# Fitting a minibinder to a prophage protein from Bacilli

The site on this prophage protein from Bacilli posed a mixed chemical problem. Nonpolar side chains, which tend to shed water, lay beside charged loop residues, which are costly to bury. A helical 92-residue minibinder had to accommodate both. All structures and binding outcomes here were computed, and none was measured.

Target sequence: MTKKPYTTWQVGKEEYKLKLTTSAVCKLEENLGVNIVKIFNFNDDFPLPPLKTMLYVLHGAITKYQHGLKFDDVMNIFDDYLDEGHDQMDLLMEVLIPLMQDSGFIPKEEKKAEKVKVLK

Starting binder: SEEEELEEIVEKAKKMLKKISEGSLIILRALLYKYFKIKFGKKFEDIDLLKVANRIVNRVEEAHKQGKGLEEIEEVFLKALEEEVEELEKEN

Modelled complex:
């Protein structure tokens, strides 16, 4: 089982638990008008997803375990993240892509498993 | 070692080519970004290395859309990777 119960997002001394539930995904896709996986599809002209879109996904994922957080709260948390020297690329690569993998919406890269062969 | 890590990334990337989907292409892009970050991260900005990764993914996606099989797509991938590496090495 490669699916984790949640992804962690560390900002300062706070640790936020993130999970894209079925309900959160359905609401996000309704509001954004696209499949959630397509949010992360970008090209040379737009090498990063729009920040607001990324923060909508983050807001959808953060409310499972941190009840009552509003979108404005997520924006403030992201400002703190930036103040620590992170950037939008870090949010994408270190938080949102693992979130999508952990929540089961994109495949995980296989860990190198030592093949046990009885060869002799 | 760096060479072993890079080879491991390429093997993981080749596994993503076996079943191309929007999800697998996103992972392919992330793997390629990591590859270029390891190999060239001291000399190039992160956003430029992501653009290199995107170009390779786009070539793989186009080959897939044209109906090419796995072996041909692997050839496209490896050729694109080689070409981008050579181009970045020339800019040093």
């Amino acid at each position: 089982m490669t699916k984790k119960p949640y992804t962690t997002w560390q900002v300062g001394k706070e640790e936020y638990k993130l999970k894209l539930t079925t309900s959160a995904v359905c609401k996000l896709e309704e509001n954004l008008g696209v499949n959630i996986v397509k949010i992360f599809n970008f090209n040379d002209d737009f090498p990063l997803p729009p920040l607001k879109t990324m923060l909508y996904v983050l807001h959808g994922a953060i409310t499972k375990y941190q009840h009552g957080l509003k979108f404005d709260d997520v924006m403030n948390i992201f400002d703190d993240y930036l103040d620590e020297g992170h950037d939008q690329m870090d949010l994408l690569m270190e938080v949102l892509i693992p979130l999508m993998q952990d929540s089961g919406f994109i495949p995980k890269e296989e860990k190198k498993a030592e093949k046990v062969k009885v060869l002799k | 070692s760096e060479e072993e890590e890079l080879e491991e990334i390429v093997e993981k990337a080749k596994k993503m080519l076996k079943k191309i989907s929007e999800g697998s292409l996103i992972i392919l892009r992330a793997l390629l970004y990591k590859y270029f970050k390891i190999k060239f991260g001291k000399k190039f900005e992160d956003i430029d290395l992501l653009k290199v990764a995107n170009r390779i993914v786009n070539r793989v996606e186009e080959a897939h859309k044209q109906g090419k099989g796995l072996e041909e797509i692997e050839e496209v991938f490896l050729k694109a990777l080689e070409e981008e590496v050579e181009e970045l090495e020339k800019e040093n």

## Design 1: p.Glu8Asp

The mutation p.Glu8Asp shortened an acidic side chain in binder helix 1 that had no lasting contact with the target. When it was introduced into the starting binder, predicted binding improved. Asp8 made no lasting contact either, so the interface did not explain the gain. The mutation was kept.

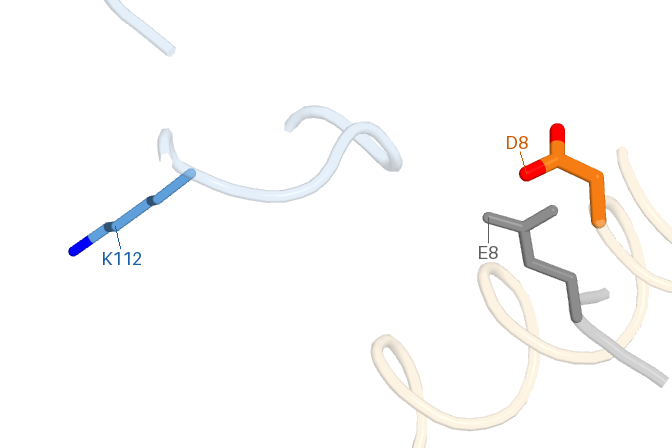
The p.Glu8Asp site near target Lys112, with the old side chain gray, the new one orange and target residues blue. The close-ups each come from a single predicted structure, whose polar contacts are dashed; the text counts only contacts that most of the models share.

## Design 2: p.Lys12His and p.Ile27Lys

Binder Lys12 in helix 1 had touched target Glu109, and Ile27 in helix 2 had touched target Gln101 and Ile106. The binder bearing both mutations was predicted to stick worse than the best design so far. His12 still met Glu109, while Lys27 formed a salt bridge with it but left Ile106. Ion pairing may have been poor compensation for nonpolar packing, although neither mutation was tested alone. Both were dropped.

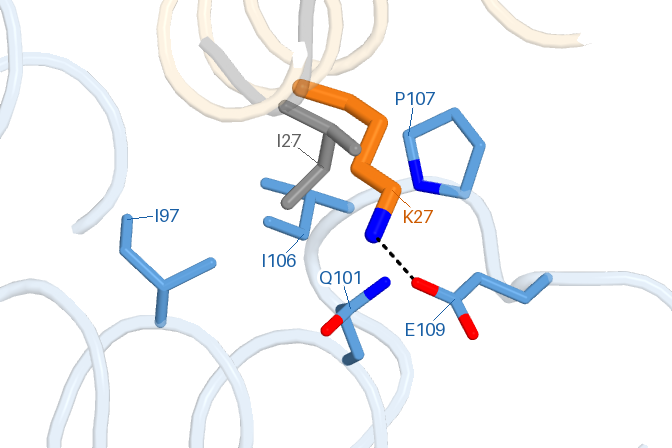
The p.Ile27Lys site with target Gln101, Ile106 and Glu109.

## Design 3: p.Asn92Gln

This mutation lengthened the binder's C-terminal residue, which lay off the interface. In the model, it appeared to leave binding essentially unchanged. Gln92 also stayed clear of the target, and Asn92 was retained.

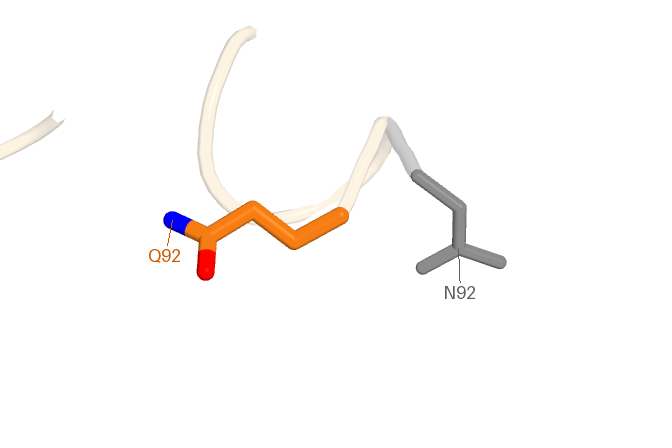
The p.Asn92Gln site, with the old binder laid onto the new pose and no target residue close enough to draw.

## Design 4: p.Ile27Val and p.Asn54Val

Binder Ile27 had rested against target Gln101 and Ile106, while Asn54 in helix 3 had only grazed target Asn43, Asp44 and Pro47. When both became valine, predicted binding improved greatly. Val27 met target Ile106 and Pro107, and Val54 lay against Asp44. Compact nonpolar groups may have fitted these loops better, but this comparison could not apportion the credit. Both were carried forward.

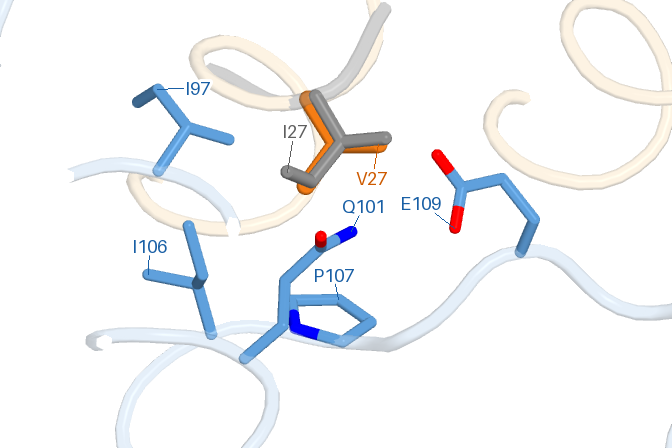
The p.Ile27Val site with target Gln101, Ile106 and Pro107.

## Design 5: p.Arg29Tyr

Arg29 in binder helix 2 had lain against target Phe42 and hydrogen-bonded to the backbone of Phe40. The binder bearing tyrosine there was predicted to stick better than the best design so far. Tyr29 contacted target Phe40, Phe42, Leu92, Met93 and Ile97, and hydrogen-bonded to the Pro47 backbone. Its ring probably filled this nonpolar patch while its hydroxyl found a polar partner. The mutation was kept.

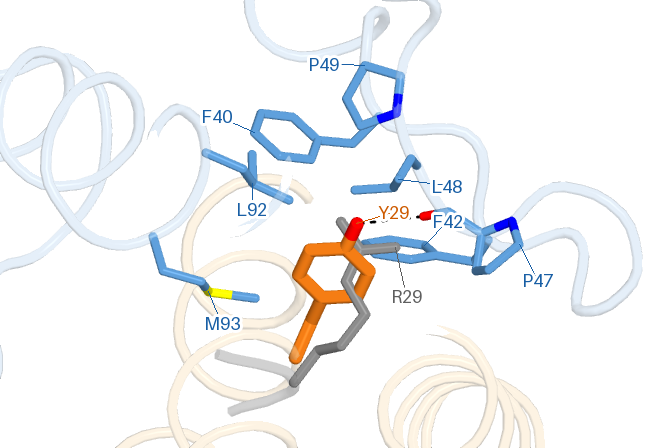
The p.Arg29Tyr site with target Phe40, Phe42, Pro47, Leu92 and Met93.

## Design 6: p.Leu50His

Leu50 in binder helix 3 had nestled against target Pro47, Leu48 and Met89. In the model, histidine appeared to leave the binder much worse at binding. His50 no longer reached Leu48, and binder Leu25 and Tyr29 lost target Phe42 and Phe40, respectively. A polar ring probably suited these greasy surroundings poorly, and Leu50 stayed.

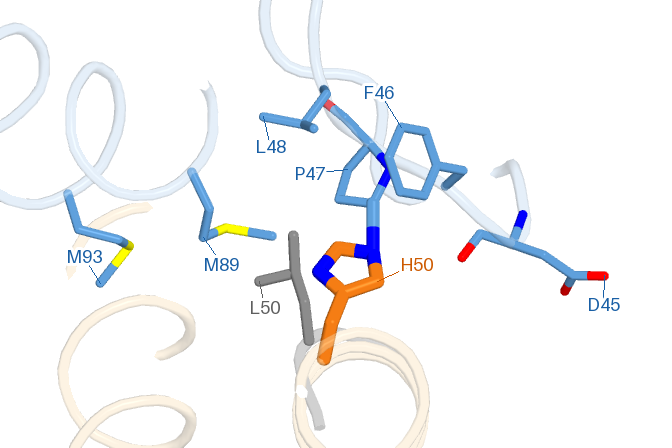
The p.Leu50His site with target Pro47, Leu48 and Met89.

## Design 7: p.Glu61Ala

Glu61 in binder helix 3 had no persistent target partner. When it was trimmed to alanine, predicted binding held steady. Ala61 had no partner either, suggesting that this charge mattered little. The mutation was not adopted.

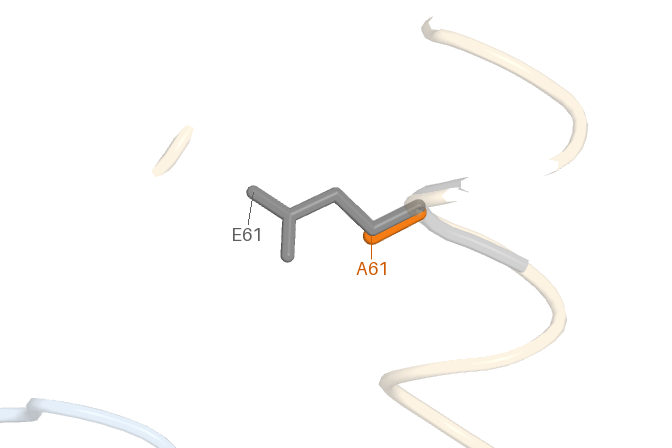
The p.Glu61Ala site, with no target residue close enough to draw.

## Design 8: p.Leu50Thr

This mutation put a smaller, hydroxyl-bearing residue where binder Leu50 had met target Pro47, Leu48 and Met89. The resulting binder was predicted to stick far worse than the best design so far. Thr50 missed Leu48, and binder Tyr29 lost target Phe40 and Leu92. As with histidine, added polarity was a plausible cause, and the mutation was discarded.

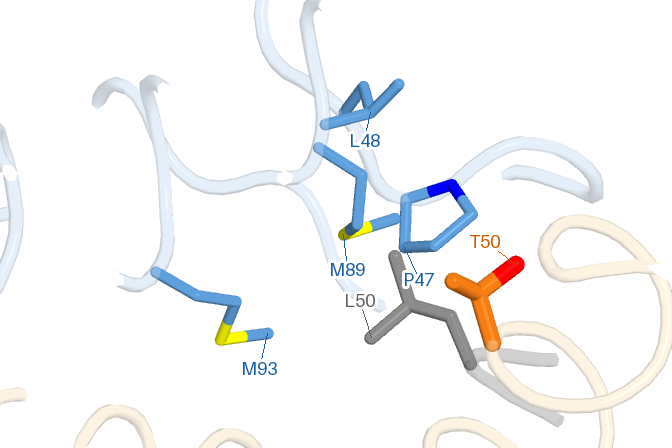
The p.Leu50Thr site with target Pro47, Leu48 and Met89.

## Design 9: p.Arg55Lys

Arg55 in binder helix 3 had leaned on target Asp44. In the model, lysine appeared to leave the binder no better or worse at binding. Lys55 only brushed Asp44, but binder Lys51 picked up target Asp44 and Asp45, perhaps compensating. Arg55 was retained.

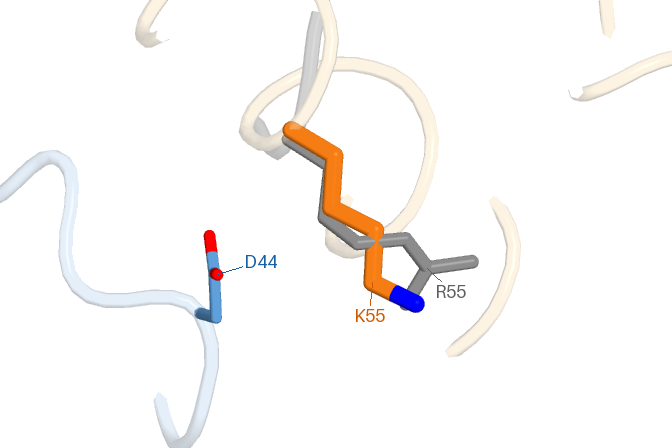
The p.Arg55Lys site with target Asp44.

## Design 10: p.Val27Ile

This mutation restored isoleucine where binder Val27 had contacted target Ile106, Pro107 and Glu109. When it was introduced into the best design so far, predicted binding declined sharply. Ile27 traded Glu109 for Gln101, and binder Tyr29 and Ala30 both lost target Ile97. The extra carbon may have held helix 2 away from the nonpolar patch. Val27 stayed, its value now isolated in this background.

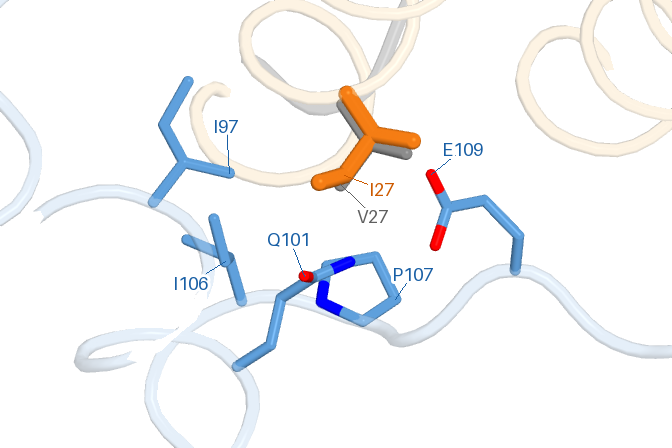
The p.Val27Ile site with target Ile97, Gln101, Ile106, Pro107 and Glu109.

## Design 11: p.Leu50Lys

This mutation placed a long, charged side chain at binder position 50, where leucine had touched target Pro47, Leu48 and Met89. The binder bearing it was predicted to stick much worse than the best design so far. Lys50 kept the same partners, but the salt bridge from binder Lys15 to target Glu110 disappeared. Reaching these neighbors was apparently insufficient, probably because a charge is costly to bury among them. Leu50 remained.

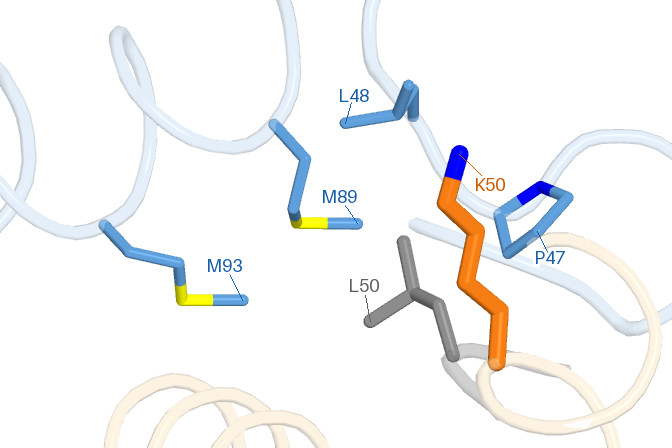
The p.Leu50Lys site with target Pro47, Leu48 and Met89.

## Design 12: p.Tyr29Asn and p.Leu50His

Binder Tyr29 had spanned the target patch around Phe42 and Met93, and Leu50 had covered target Pro47, Leu48 and Met89. In the model, the paired mutations appeared to leave the binder worse at binding. Asn29 kept only Phe42, while His50 gained Phe42, Met93 and a hydrogen bond to the Pro47 backbone. Histidine may have partly taken over the tyrosine's role, which would fit a milder decline than with p.Leu50His alone. Neither mutation was kept.

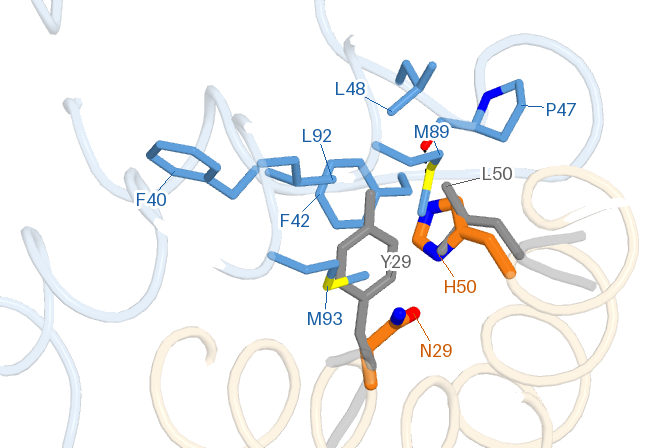
The p.Tyr29Asn and p.Leu50His sites with target Phe42, Pro47, Met89 and Met93.

## Design 13: p.Tyr33Glu

Tyr33 in binder helix 2 had lain across target Met89 and Met93. When glutamate was introduced, predicted binding fell steeply. Glu33 still touched both, but methionine's polarizable, nonpolar side chain likely preferred an aromatic ring to a carboxylate. Tyr33 was retained.

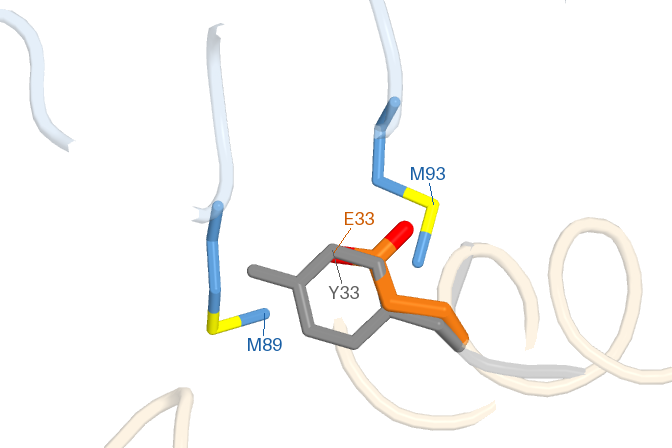
The p.Tyr33Glu site with target Met89 and Met93.

## Design 14: p.Tyr29Gln

This mutation put a flexible amide where binder Tyr29 had met target Phe40, Phe42, Leu92, Met93, Ile97 and the Pro47 backbone. The binder bearing it was predicted to stick far worse than the best design so far. Gln29, like asparagine, held only Phe42, suggesting that the ring was needed to cover the patch. Tyr29 stayed.

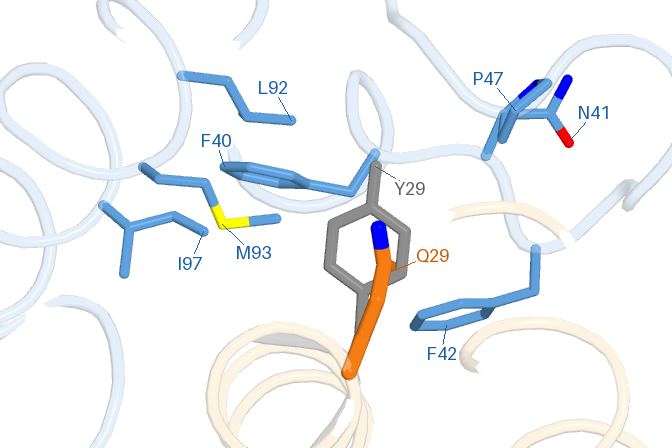
The p.Tyr29Gln site with target Phe40, Phe42, Leu92, Met93 and Ile97.

## Design 15: p.Asp46Glu

Asp46 in binder helix 3 had touched target Met89 and sat near the like-charged target Asp87. In the model, glutamate appeared to leave the binder much worse at binding. Glu46 kept both neighbors and also approached target Asp90. Added repulsion may have contributed, though it need not have been the whole cause. The mutation was dropped.

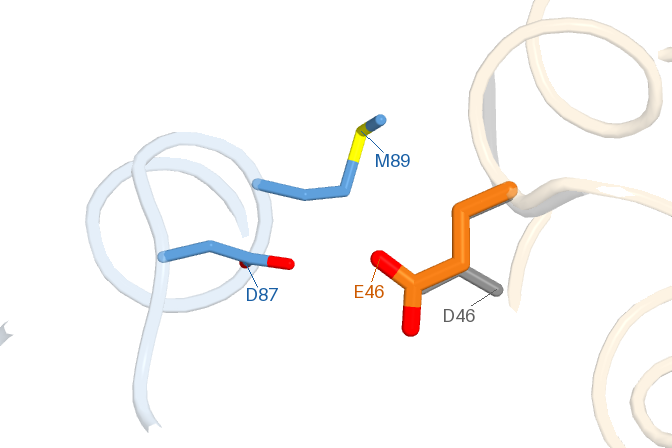
The p.Asp46Glu site with target Asp87 and Met89.

## Design 16: p.Asp46Ser and p.Leu50His

These mutations removed binder Asp46's charge beside target Asp87 and replaced Leu50, the partner of target Pro47, Leu48 and Met89. When both were introduced, predicted binding declined sharply. Ser46 merely skimmed Asp87 and Met89, and His50 exchanged Pro47 for target Phe46. Because histidine alone had also caused a large predicted loss, serine's effect remained unresolved. Both were discarded.

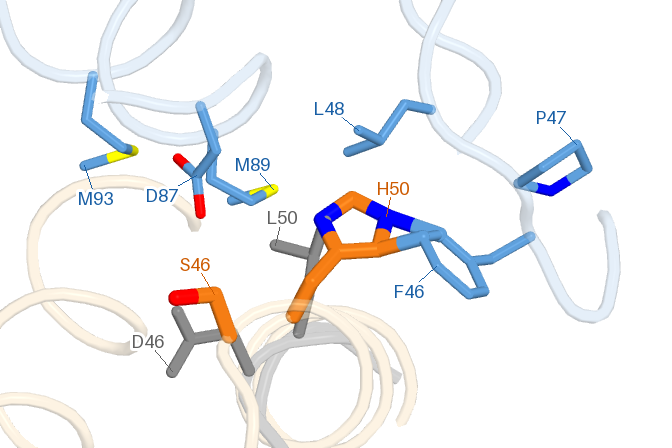
The p.Asp46Ser and p.Leu50His sites with target Phe46, Leu48, Asp87 and Met89.

## Design 17: p.Asp46Phe

This mutation placed an uncharged ring where binder Asp46 had adjoined target Asp87 and Met89. The binder bearing it was predicted to stick far worse than the best design so far. Binder Phe46 touched Met89 without the charge conflict, yet Leu25 lost target Phe42 and Val27 lost target Glu109, as with glutamate. Repulsion therefore could not explain both results. Larger side chains may have shifted the binder, and Asp46 was kept.

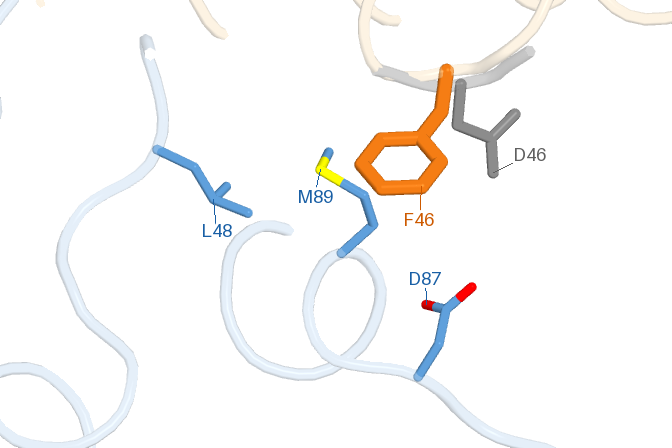
The p.Asp46Phe site with target Leu48, Asp87 and Met89.

## The resulting binder

The best overall was design 5, carrying p.Glu8Asp, p.Ile27Val, p.Arg29Tyr and p.Asn54Val. It was predicted to bind far better than the starting binder, with a confidently modelled interface.

Final binder: SEEEELEDIVEKAKKMLKKISEGSLIVLYALLYKYFKIKFGKKFEDIDLLKVAVRIVNRVEEAHKQGKGLEEIEEVFLKALEEEVEELEKEN

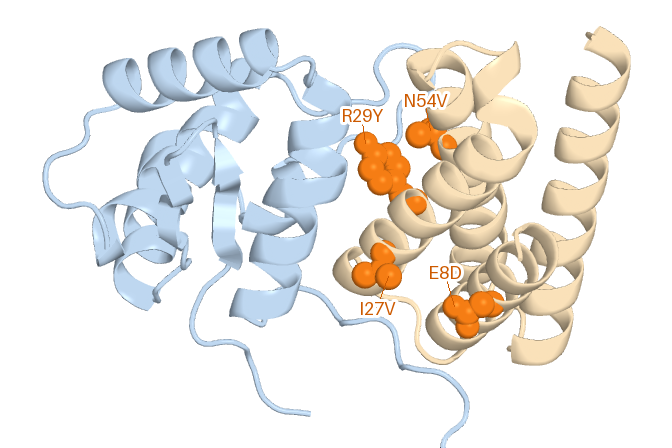
The final complex, with the target pale blue, the binder pale orange and side chains differing from the start as orange spheres.

## What this target wants from a binder

The predictions favored a largely nonpolar interface carried by binder helices 2 and 3. Position 29 suited tyrosine, covering the target's Phe40, Phe42 and Met93 patch while hydrogen-bonding to the Pro47 backbone. Position 33 suited an aromatic ring against the target methionines, and position 50 suited leucine against target Pro47, Leu48 and Met89. Position 27 called for compact valine beside target Ile106 and Pro107. Val54 accompanied a large gain but was never tested alone. At the rim, binder Lys15 and Glu22 paired with target Glu110 and Lys38, although their contributions went untested.

The predictions disfavored polar or charged replacements at binder positions 29, 33 and 50, extra bulk at 27, and enlargement of Asp46, despite its acidic neighbor. The changes tried at binder positions 55, 61 and 92 made little predicted difference.